User: How can a small protein hold on to a site where charged lysines and arginines lie among greasy side chains and exposed backbone? The target is a glycosyltransferase family 4 protein, and the design is a 67-residue minibinder with a long loop followed by two helices.

Target: MKINIVVGPFYPIPPVRGLAVEKRQYAMALEYAKAGHDVTVISRRFSDFPSRETKDGVKHIRVPSFDPPKPGLKYRLMDVLYSIRVGFHMPKADVTVTNSVSAPLILPLRKAGKIAVSVGRYPKGQMALYRRAARLHAASRYIADAVIEQSPGVASKVHVVNNAISHDFAQAIETERGPREREIAYLGRISREKGIDILLKAFVALAPRFPDWRLTLIGPWEIARGGDGDDYLAELKALTAGVEDRVRFAGPIYDGRDIISHLRKADIFVYPSIAEKGEAFGVAPVEAMACGCALILSALKCFEDFVQSEENGLVFDHRRDADTNLASALERLMQDAALRERLGLAAMETARRFTPARIAEAMLMDFQRLAGHGAT

Starting binder: DNDPDSPGSRNYDEPSDPDFDKEDDDPEKHKKVNEGANQVDALAAKYGLSEAARAAGYMLVIMRYFF

Predicted starting complex, target first:
């Protein structure tokens, strides 16, 4: 089938400066093309990138756009102007995928075919406006339920399709779990809503009884990189008094292969996020699953798409006695190598559901239903 | 190399629209946005409005409740 992917106005494809959405969109475009579909990515002009090309089986159309402005009316106007330009340059397709504010409202249906909107964050009521779209793809059941509650007029259009892990992490699943060090890992921003204080308090409480265990926190604390800054980092380091030599704030690691190397050595992964509306799916936990870690997660509803407590990870109640509940789950895993191995192997099996190929297959099956091709 | 801008680099931030990621979320706004969308559809049906006119109506609802 013919598939358009309309990328937002501000970041290029390939995603040389892109954020998570651009990387995700392009990874899916490559999978759709590999599956034999006629895929066109419409994106901004950038640097010396040609206005039209075919690369790795994907057709590119690049239209004039803008660098991202400060938030406000100018940002919105640029998104509108870009969406109008996309409408003039886009080819006719069976399905058009988009996640920008203006494109679902502006793109000509005659060219776009069935519009599918990606919903990758907790909605703020705006989904009610996308009645021209044929589908709203929510990243988790939790997000889908929020869309339905906020915007009942679009409830019949809501479909869950989870985020994929990267190709590198998908390949990590195929490597034997291997030997582990006595190390606990966290991967994510060093920010208050990630509950890192809960993890540090739990580890410090257990550290005298488990002298061979270390804790490594991978991620940025700089405000410019989405962390809560040096003052917050100092607060967290103060919690490690007496065991500083067993806790490492590694900073951000951007190379996916290096992250995999770290996670494949760690036996336990903890993601203690308390962000009830800030987590849409939980890619970092699934990345750790792909690497064979035994997981401990908070009880956020978005994690229910991939974690069943006691089967493929442990869940602690973060809403009451969070430090104690996390410490209890940690102690269980630190004491029991067979439990760590069992949960790590089950996590790797679960991660197979979230490979780029598997998520693209789910998307393509839904696209075929939307275009009427699945009727036969 | 630990380059945050390389194509294969791990991203720690979720991209978002800054106008819709404000932390203040109001359930009464959700109701008003739904009512606004219903009103646009009702006018479109009553007067046979074009697709472009419906889209303009939805953009007015965005401007009223999100700016």
């Amino acid at each position: 089938m013919k598939i358009n992917i309309v990328v937002g106005p501000f970041y290029p494809i390939p995603p040389v400066r892109g954020l998570a959405v651009e990387k995700r969109q392009y990874a899916m475009a490559l999978e759709y093309a590999k599956a034999g579909h006629d895929v066109t990515v419409i994106s901004r002009r950038f640097s010396d990138f040609p206005s039209r090309e075919t690369k790795d089986g994907v057709k590119h159309i690049r239209v004039p756009s803008f660098d991202p402005p400060k938030p406000g009316l100018k940002y919105r106007l640029m998104d509108v102007l870009y969406s109008i330009r996309v409408g003039f340059h886009m080819p006719k397709a069976d399905v058009t995928v988009t996640n920008s504010v203006s494109a679902p409202l502006i793109l000509p249906l005659r060219k776009a075919g069935k519009i599918a909107v990606s919903v990758g964050r907790y909605p703020k009521g705006q989904m009610a406006l996308y009645r021209r779209a044929a589908r709203l793809h929510a990243a988790s059941r939790y997000i889908a339920d929020a869309v339905i509650e906020q915007s009942p007029g679009v409830a019949s259009k809501v479909h869950v399709v989870n985020n994929a892990i990267s190709h590198d992490f998908a390949q990590a699943i195929e490597t034997e779990r291997g030997p582990r060090e006595r190390e606990i890992a966290y991967l994510g921003r060093i920010s208050r809503e990630k509950g890192i204080d809960i993890l540090l308090k739990a580890f410090v409480a257990l550290a005298p009884r488990f002298p061979d265990w270390r804790l490594t926190l991978i991620g940025p604390w700089e405000i410019a990189r989405g962390g809560d800054g040096d003052d917050y980092l100092a607060e967290l380091k103060a919690l490690t008094a007496g065991v500083e030599d067993r806790v490492r704030f590694a900073g951000p690691i951007y190379d996916g292969r290096d992250i995999i190397s770290h996670l494949r050595k760690a036996d336990i992964f903890v993601y203690p996020s308390i962000a009830e509306k800030g987590e849409a799916f939980g890619v970092a936990p699934v990345e750790a699953m792909a690497c064979g870690c035994a997981l401990i997660l908070s009880a956020l509803k978005c994690f229910e798409d991939f974690v069943q407590s006691e089967e493929n990870g442990l869940v602690f109640d973060h809403r009451r006695d969070a430090d104690t509940n996390l410490a209890s789950a940690l102690e269980r895993l630190m004491q029991d190598a067979a439990l760590r191995e069992r949960l790590g192997l089950a996590a790797m099996e679960t991660a197979r559901r979230f490979t780029p190929a598997r998520i693209a297959e789910a998307m393509l099956m839904d696209f075929q239903r939307l275009a009427g091709h699945g009727a036969t | 190399d630990n380059d945050p801008d390389s194509p294969g680099s791990r991203n720690y931030d979720e991209p978002s629209d800054p106008d819709f990621d404000k932390e203040d979320d109001d359930p009464e706004k959700h109701k008003k946005v739904n009512e606004g969308a219903n009103q646009v559809d009702a006018l479109a049906a009553k007067y046979g409005l074009s697709e472009a006119a419906r889209a303009a109506g939805y953009m007015l609802v965005i401007m009223r409740y999100f700016f």

Reply: It has to cover nonpolar surface while giving partners to the polar groups it takes away from water. Every structure and outcome here is a prediction, not a measurement. Each mutant is compared with the template, meaning the best binder so far, and all replacements are in the binder.

User: Consider D1→S. Does it raise, lower or preserve binding?

Reply: Preserves it, by prediction. At the tip of the binder's loop, aspartate and serine alike only graze target D255, so removing the negative charge seems to matter little. The starting binder remains the template.

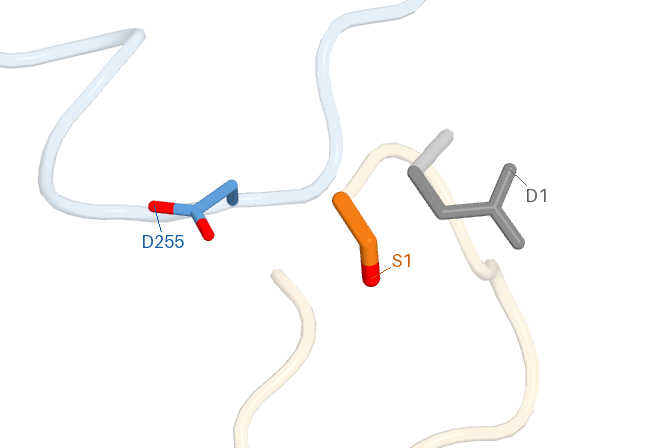
D1→S beside target D255, with the old side chain gray, the new one orange and target residues blue. In every panel, a dashed line is a polar contact in that particular model; only those that persist from model to model count as bonds in the text.

User: Is D19→F bad news for binding?

Reply: No, the prediction is neither good nor bad. This loop aspartate forms a salt bridge with target R76, whereas phenylalanine rests against target V101. The nonpolar contact may roughly repay the lost charge pair. The template is unchanged.

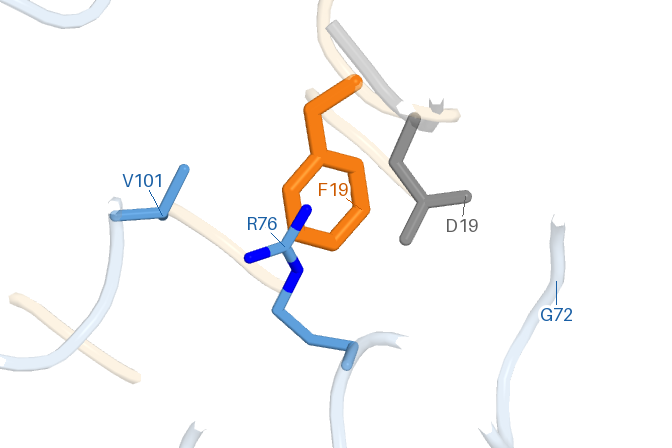
D19→F with target G72, R76 and V101.

User: Does combining D19→F, N34→E and F66→Y weaken binding?

Reply: No, it strengthens predicted binding. Binder F19 now lies among target Y75, R76, D79 and V101, and its backbone hydrogen-bonds to R76. In the first helix, binder N34 has a hydrogen bond to the backbone of target Q150. Glutamate instead forms a salt bridge with target R131, touches S151 and P152, and bonds to the backbone of G153.

In the second helix, binder F66 leans on target Q126. Tyrosine keeps that contact, while its hydroxyl bonds to the backbone of target K124 and Q126 and its own backbone bonds to target R76. Since D19→F alone is neutral, the gain probably needs at least one of the other replacements, but their shares cannot be separated. All three enter the template.

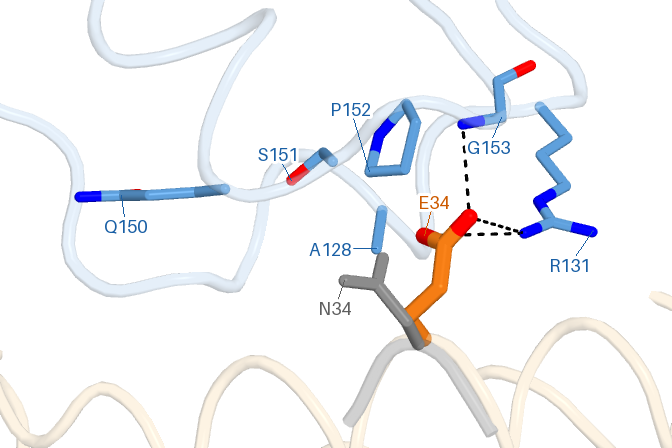
N34→E with target A128, R131, Q150, S151, P152 and G153.

User: Consider E14→N, F19→A and N38→Y together. What happens to binding?

Reply: It is predicted to fall sharply. Alanine at binder position 19 is too small to reproduce the ring's contacts and only brushes the target. Tyrosine at 38, in the first helix, gives up asparagine's hydrogen bond to target R131. Loop position 14 actually gains contacts: glutamate hardly reaches the target, while asparagine bonds to the backbone of target A224 and touches R225 and G226. The losses plausibly outweigh this, though no single replacement can be blamed. The template stays.

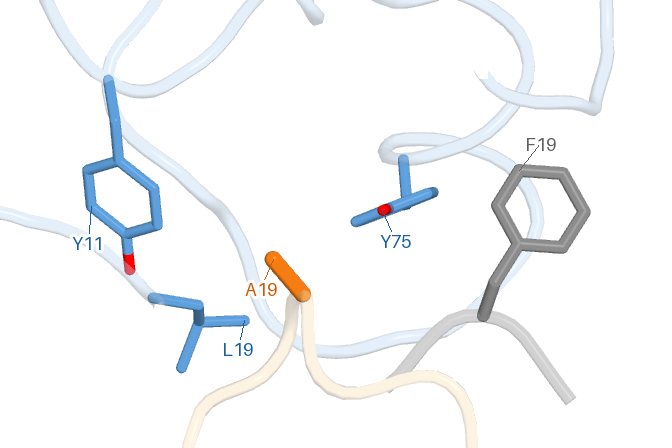
F19→A, with the old binder laid onto the new pose, and target Y11, L19 and Y75.

User: Is R10→Y bad news?

Reply: No, it is computed to make little difference. The loop arginine lies along target L187, Y254 and I259 and forms a salt bridge with E287. Tyrosine covers the same residues, adds target F169, and reaches E287 with a hydrogen bond. Both keep the backbone pairing with target Y254. Each offers a nonpolar body and a polar tip, which may explain the tie. The template keeps R10.

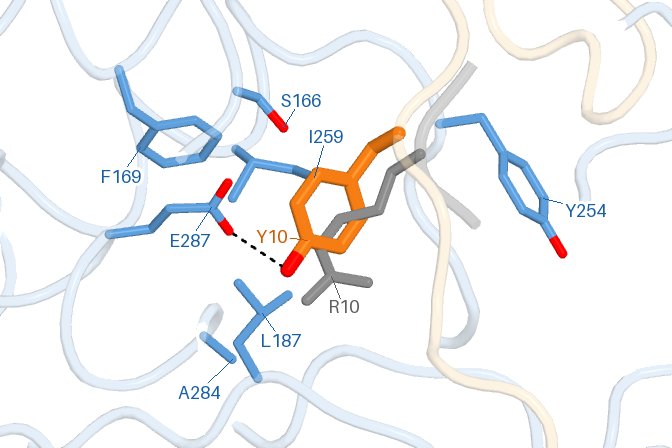
R10→Y with target S166, F169, L187, Y254, I259, A284 and E287.

User: Does D21→T weaken binding?

Reply: No, it is predicted to strengthen it. In the template, this loop aspartate only skims target R76 and K124, and threonine only skims K124, so their own contacts do not explain the gain. Nearby, binder D24 comes to rest on target K124 and binder D25 on target K277, although binder P7 and S9 each lose a contact. A branched, uncharged residue may help this acidic loop settle. T21 joins the template.

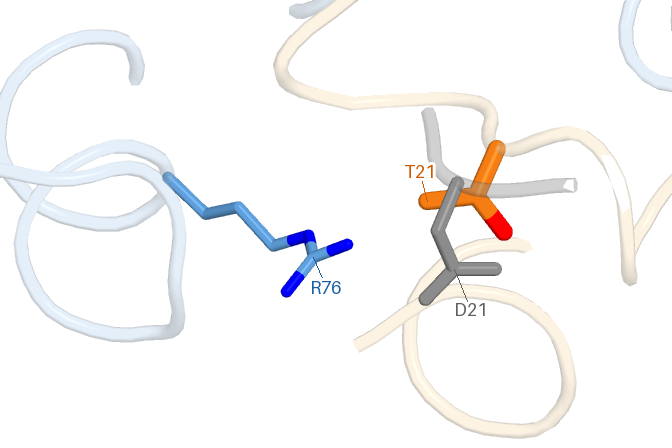
D21→T with target R76.

User: Consider V61→I. Is binding raised, lowered or preserved?

Reply: Preserved, in the prediction. From the second helix, both side chains press against target L129. Isoleucine's extra carbon finds no new partner, and the template keeps valine.

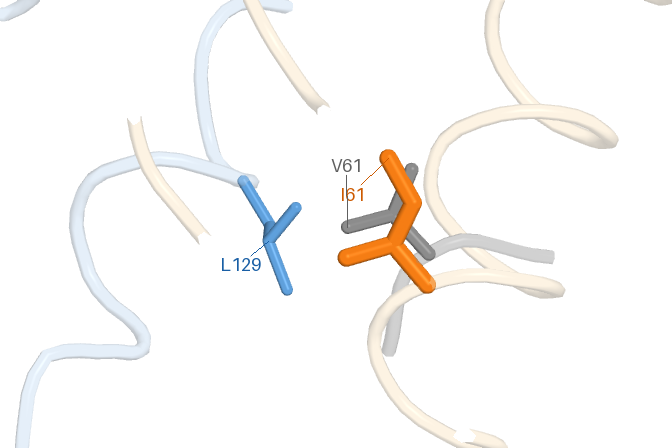
V61→I with target L129.

User: Is N11→D bad news for the binder?

Reply: No, neither good nor bad for modelled binding. Both loop residues sit against target L19, A20 and K23, and aspartate adds a hydrogen bond to the backbone of A20. Elsewhere, binder Y58 loses touch with target L105. The new bond may only repay the cost of taking a charge out of water. N11 stays.

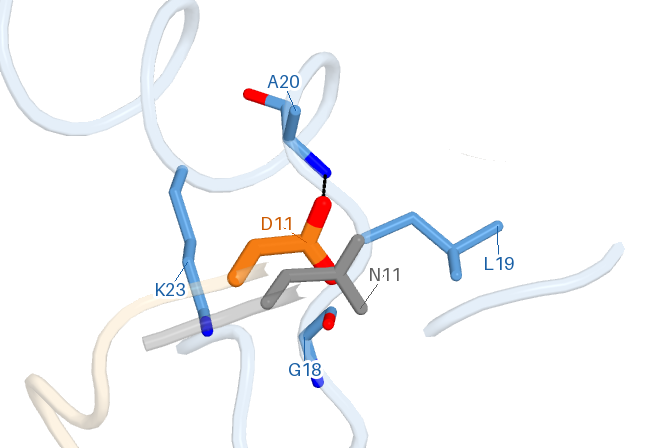
N11→D with target G18, L19, A20 and K23.

User: Do Y12→Q, P18→K and Y66→T together weaken binding?

Reply: Yes, predicted binding is far weaker. In the loop, binder Y12 nestles among target L187, G188, G219, P220 and P252 through Y254, bonding to the backbone of I253. Glutamine makes only glancing contact. Binder P18 rests on target P71 and Y75, but lysine finds no lasting partner. Neither does threonine at 66, so the tyrosine's hydrogen bonds disappear.

The binder also shifts, and its N2 loses its bonds to the target backbone. Removing rings that fit the surface probably loosens several footholds at once, though the cost of each is unknown. The template is kept.

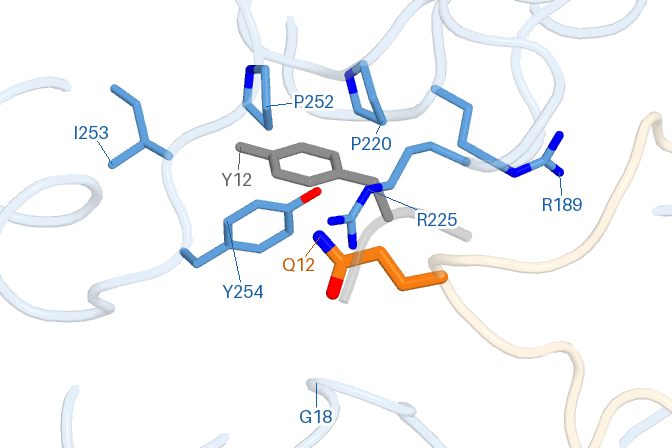
Y12→Q with target G18, R189, P220, R225, P252, I253 and Y254.

User: Consider a mutant with E14→F, T21→F and Y66→T. Which way does binding go?

Reply: Far down, by prediction. Phenylalanine at binder position 14 is as loosely engaged as the glutamate, while the one at 21 gains contact with target K124. Threonine at 66 touches and hydrogen-bonds to target R76, but no longer reaches the backbone of K124 and Q126. Binder Y58, I62 and F67 also lose contacts. Both mutants carrying Y66→T fare much worse, which suggests that tyrosine's reach matters, although neither isolates it. None of these replacements is carried forward.

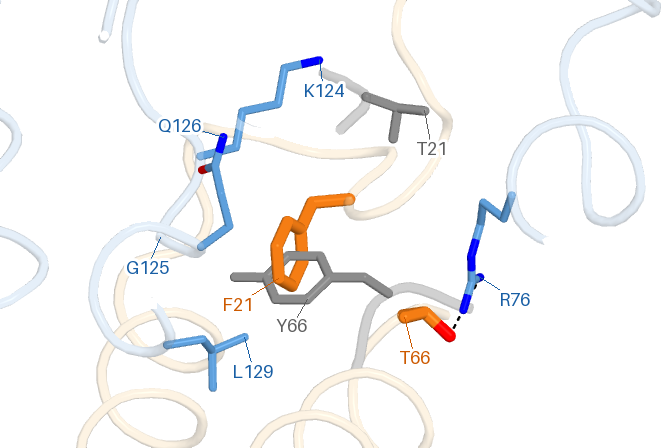
Y66→T and T21→F with target R76, K124, G125, Q126 and L129.

User: Is D25→I bad news?

Reply: Yes, very bad news for predicted binding. This loop aspartate lies against target K124 and K277, forming a salt bridge with the latter. Isoleucine still touches K124 but cannot answer either lysine's charge. Binder D24, H30 and V33 lose contacts too, so the acid may help seat both the loop and the first helix. As the only replacement in this mutant, it accounts for the drop. D25 stays.

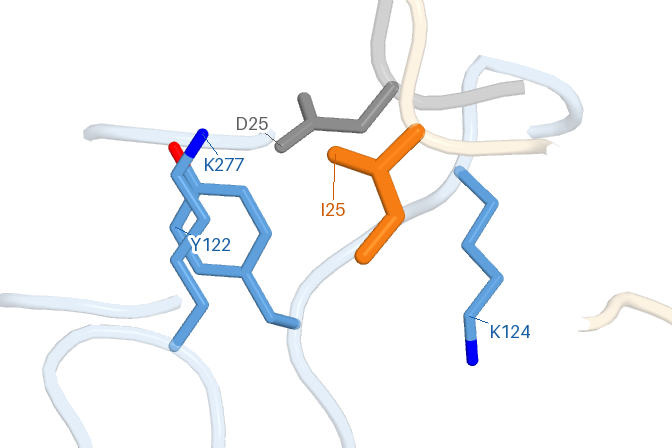
D25→I with target Y122, K124 and K277.

User: Does I62→L weaken binding?

Reply: No, it strengthens modelled binding. Isoleucine in the second helix touches target L105 and L129, and leucine keeps both while also reaching V101. The two are the same size, but leucine branches farther from the backbone, which seems to suit this nonpolar patch. Loop contacts rearrange as well, with binder S9 and N11 gaining hydrogen bonds to target K23, so the benefit may not be wholly local. L62 enters the template.

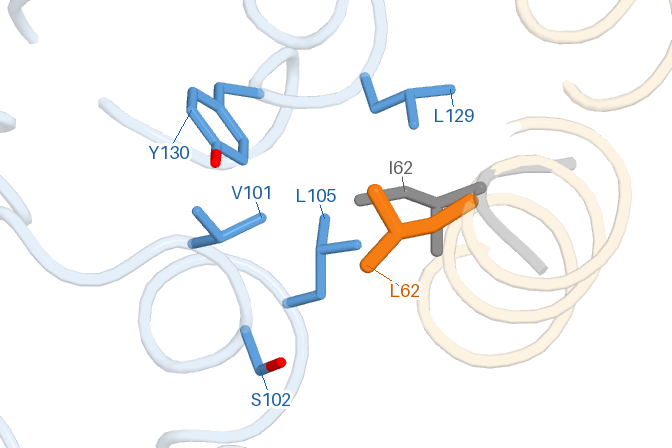
I62→L with target V101, S102, L105, L129 and Y130.

User: Consider N11→Y. Does it raise, lower or preserve binding?

Reply: It is expected to preserve it. In this template, binder N11 hydrogen-bonds to target K23. Tyrosine gives up that bond and spreads over target L19, A20 and K23, apparently an even trade. The template keeps asparagine.

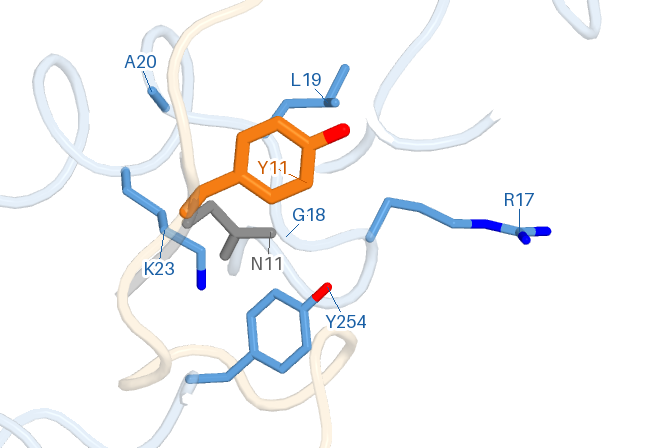
N11→Y with target R17, G18, L19, A20, K23 and Y254.

User: Is R10→Y bad news now that the template carries T21 and L62?

Reply: No, it is again predicted to be neutral. Tyrosine swaps the salt bridge to target E287 for a hydrogen bond and adds contact with target F169 and Y254, while binder N11 loses its bond to target K23. Touching more surface brings no clear gain, and R10 stays.

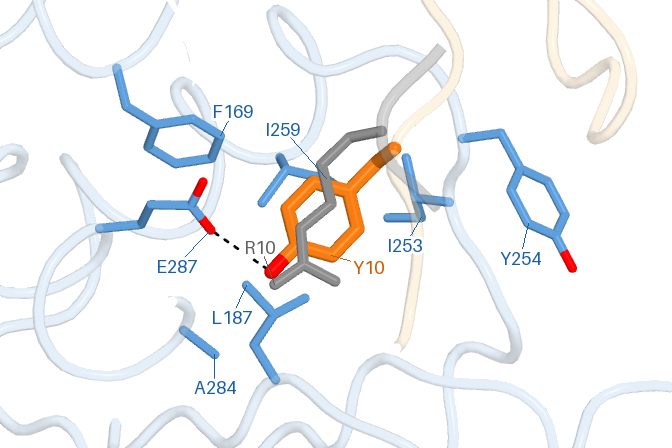
R10→Y with target F169, L187, I253, Y254, I259, A284 and E287.

User: Does the combination of D17→L, F19→P and E51→D weaken binding?

Reply: Yes, it is predicted to. Leucine at binder position 17 keeps the aspartate's contact with target R121 and adds a backbone hydrogen bond to target Y75. Proline at 19 retains target Y75 and R76 and picks up P71, but loses D79 and V101. In the second helix, the shorter acid at 51 still touches target L109 and pairs with R132. Losing the phenyl ring is a plausible cause, but the replacements are not tested separately. The template stands.

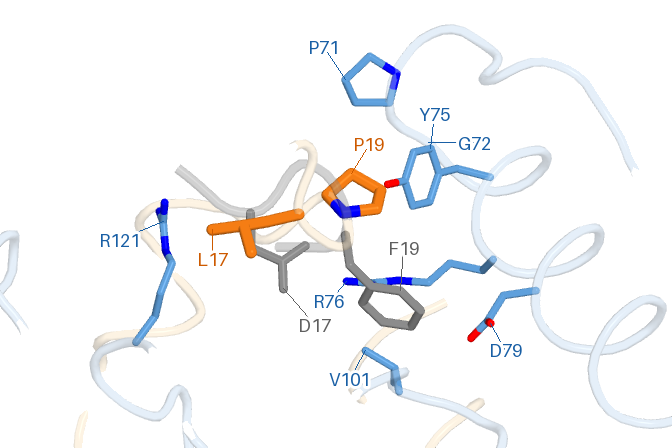
F19→P and D17→L with target P71, G72, Y75, R76, D79, V101 and R121.

User: Which design is best overall?

Reply: The template carrying D19→F, D21→T, N34→E, I62→L and F66→Y. Its predicted binding is far better than the starting binder's, and its interface is modelled with confidence.

Final binder: DNDPDSPGSRNYDEPSDPFFTKEDDDPEKHKKVEEGANQVDALAAKYGLSEAARAAGYMLVLMRYYF

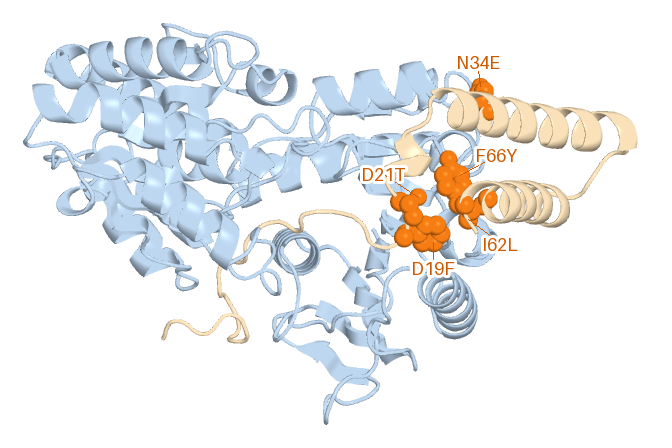
The whole final complex, with the target pale blue, the binder pale orange and side chains that differ from the start as orange spheres.

User: What does this target want from a binder?

Reply: The predictions favor acids facing its basic residues. The clearest case is binder D25, near target K277 and paired with K124 in the final complex. Binder E34 and D41 likewise meet target R131, and binder E51 meets target R132. They also favor leucine at binder position 62, against target V101, L105 and L129, and threonine over aspartate at binder position 21.

Rings carry much of the remaining interface: binder Y12 and Y66 combine packing with hydrogen bonds to the target backbone, while binder P18 and F19 cover the surface around target Y75. The evidence for these comes from combined replacements. Binder positions 1, 10, 11 and 61 tolerate the alternatives tried without a clear gain. The predictions argue against trading the acid at 25 for a greasy side chain, and against combinations that strip the aromatic rings from 12, 19 or 66.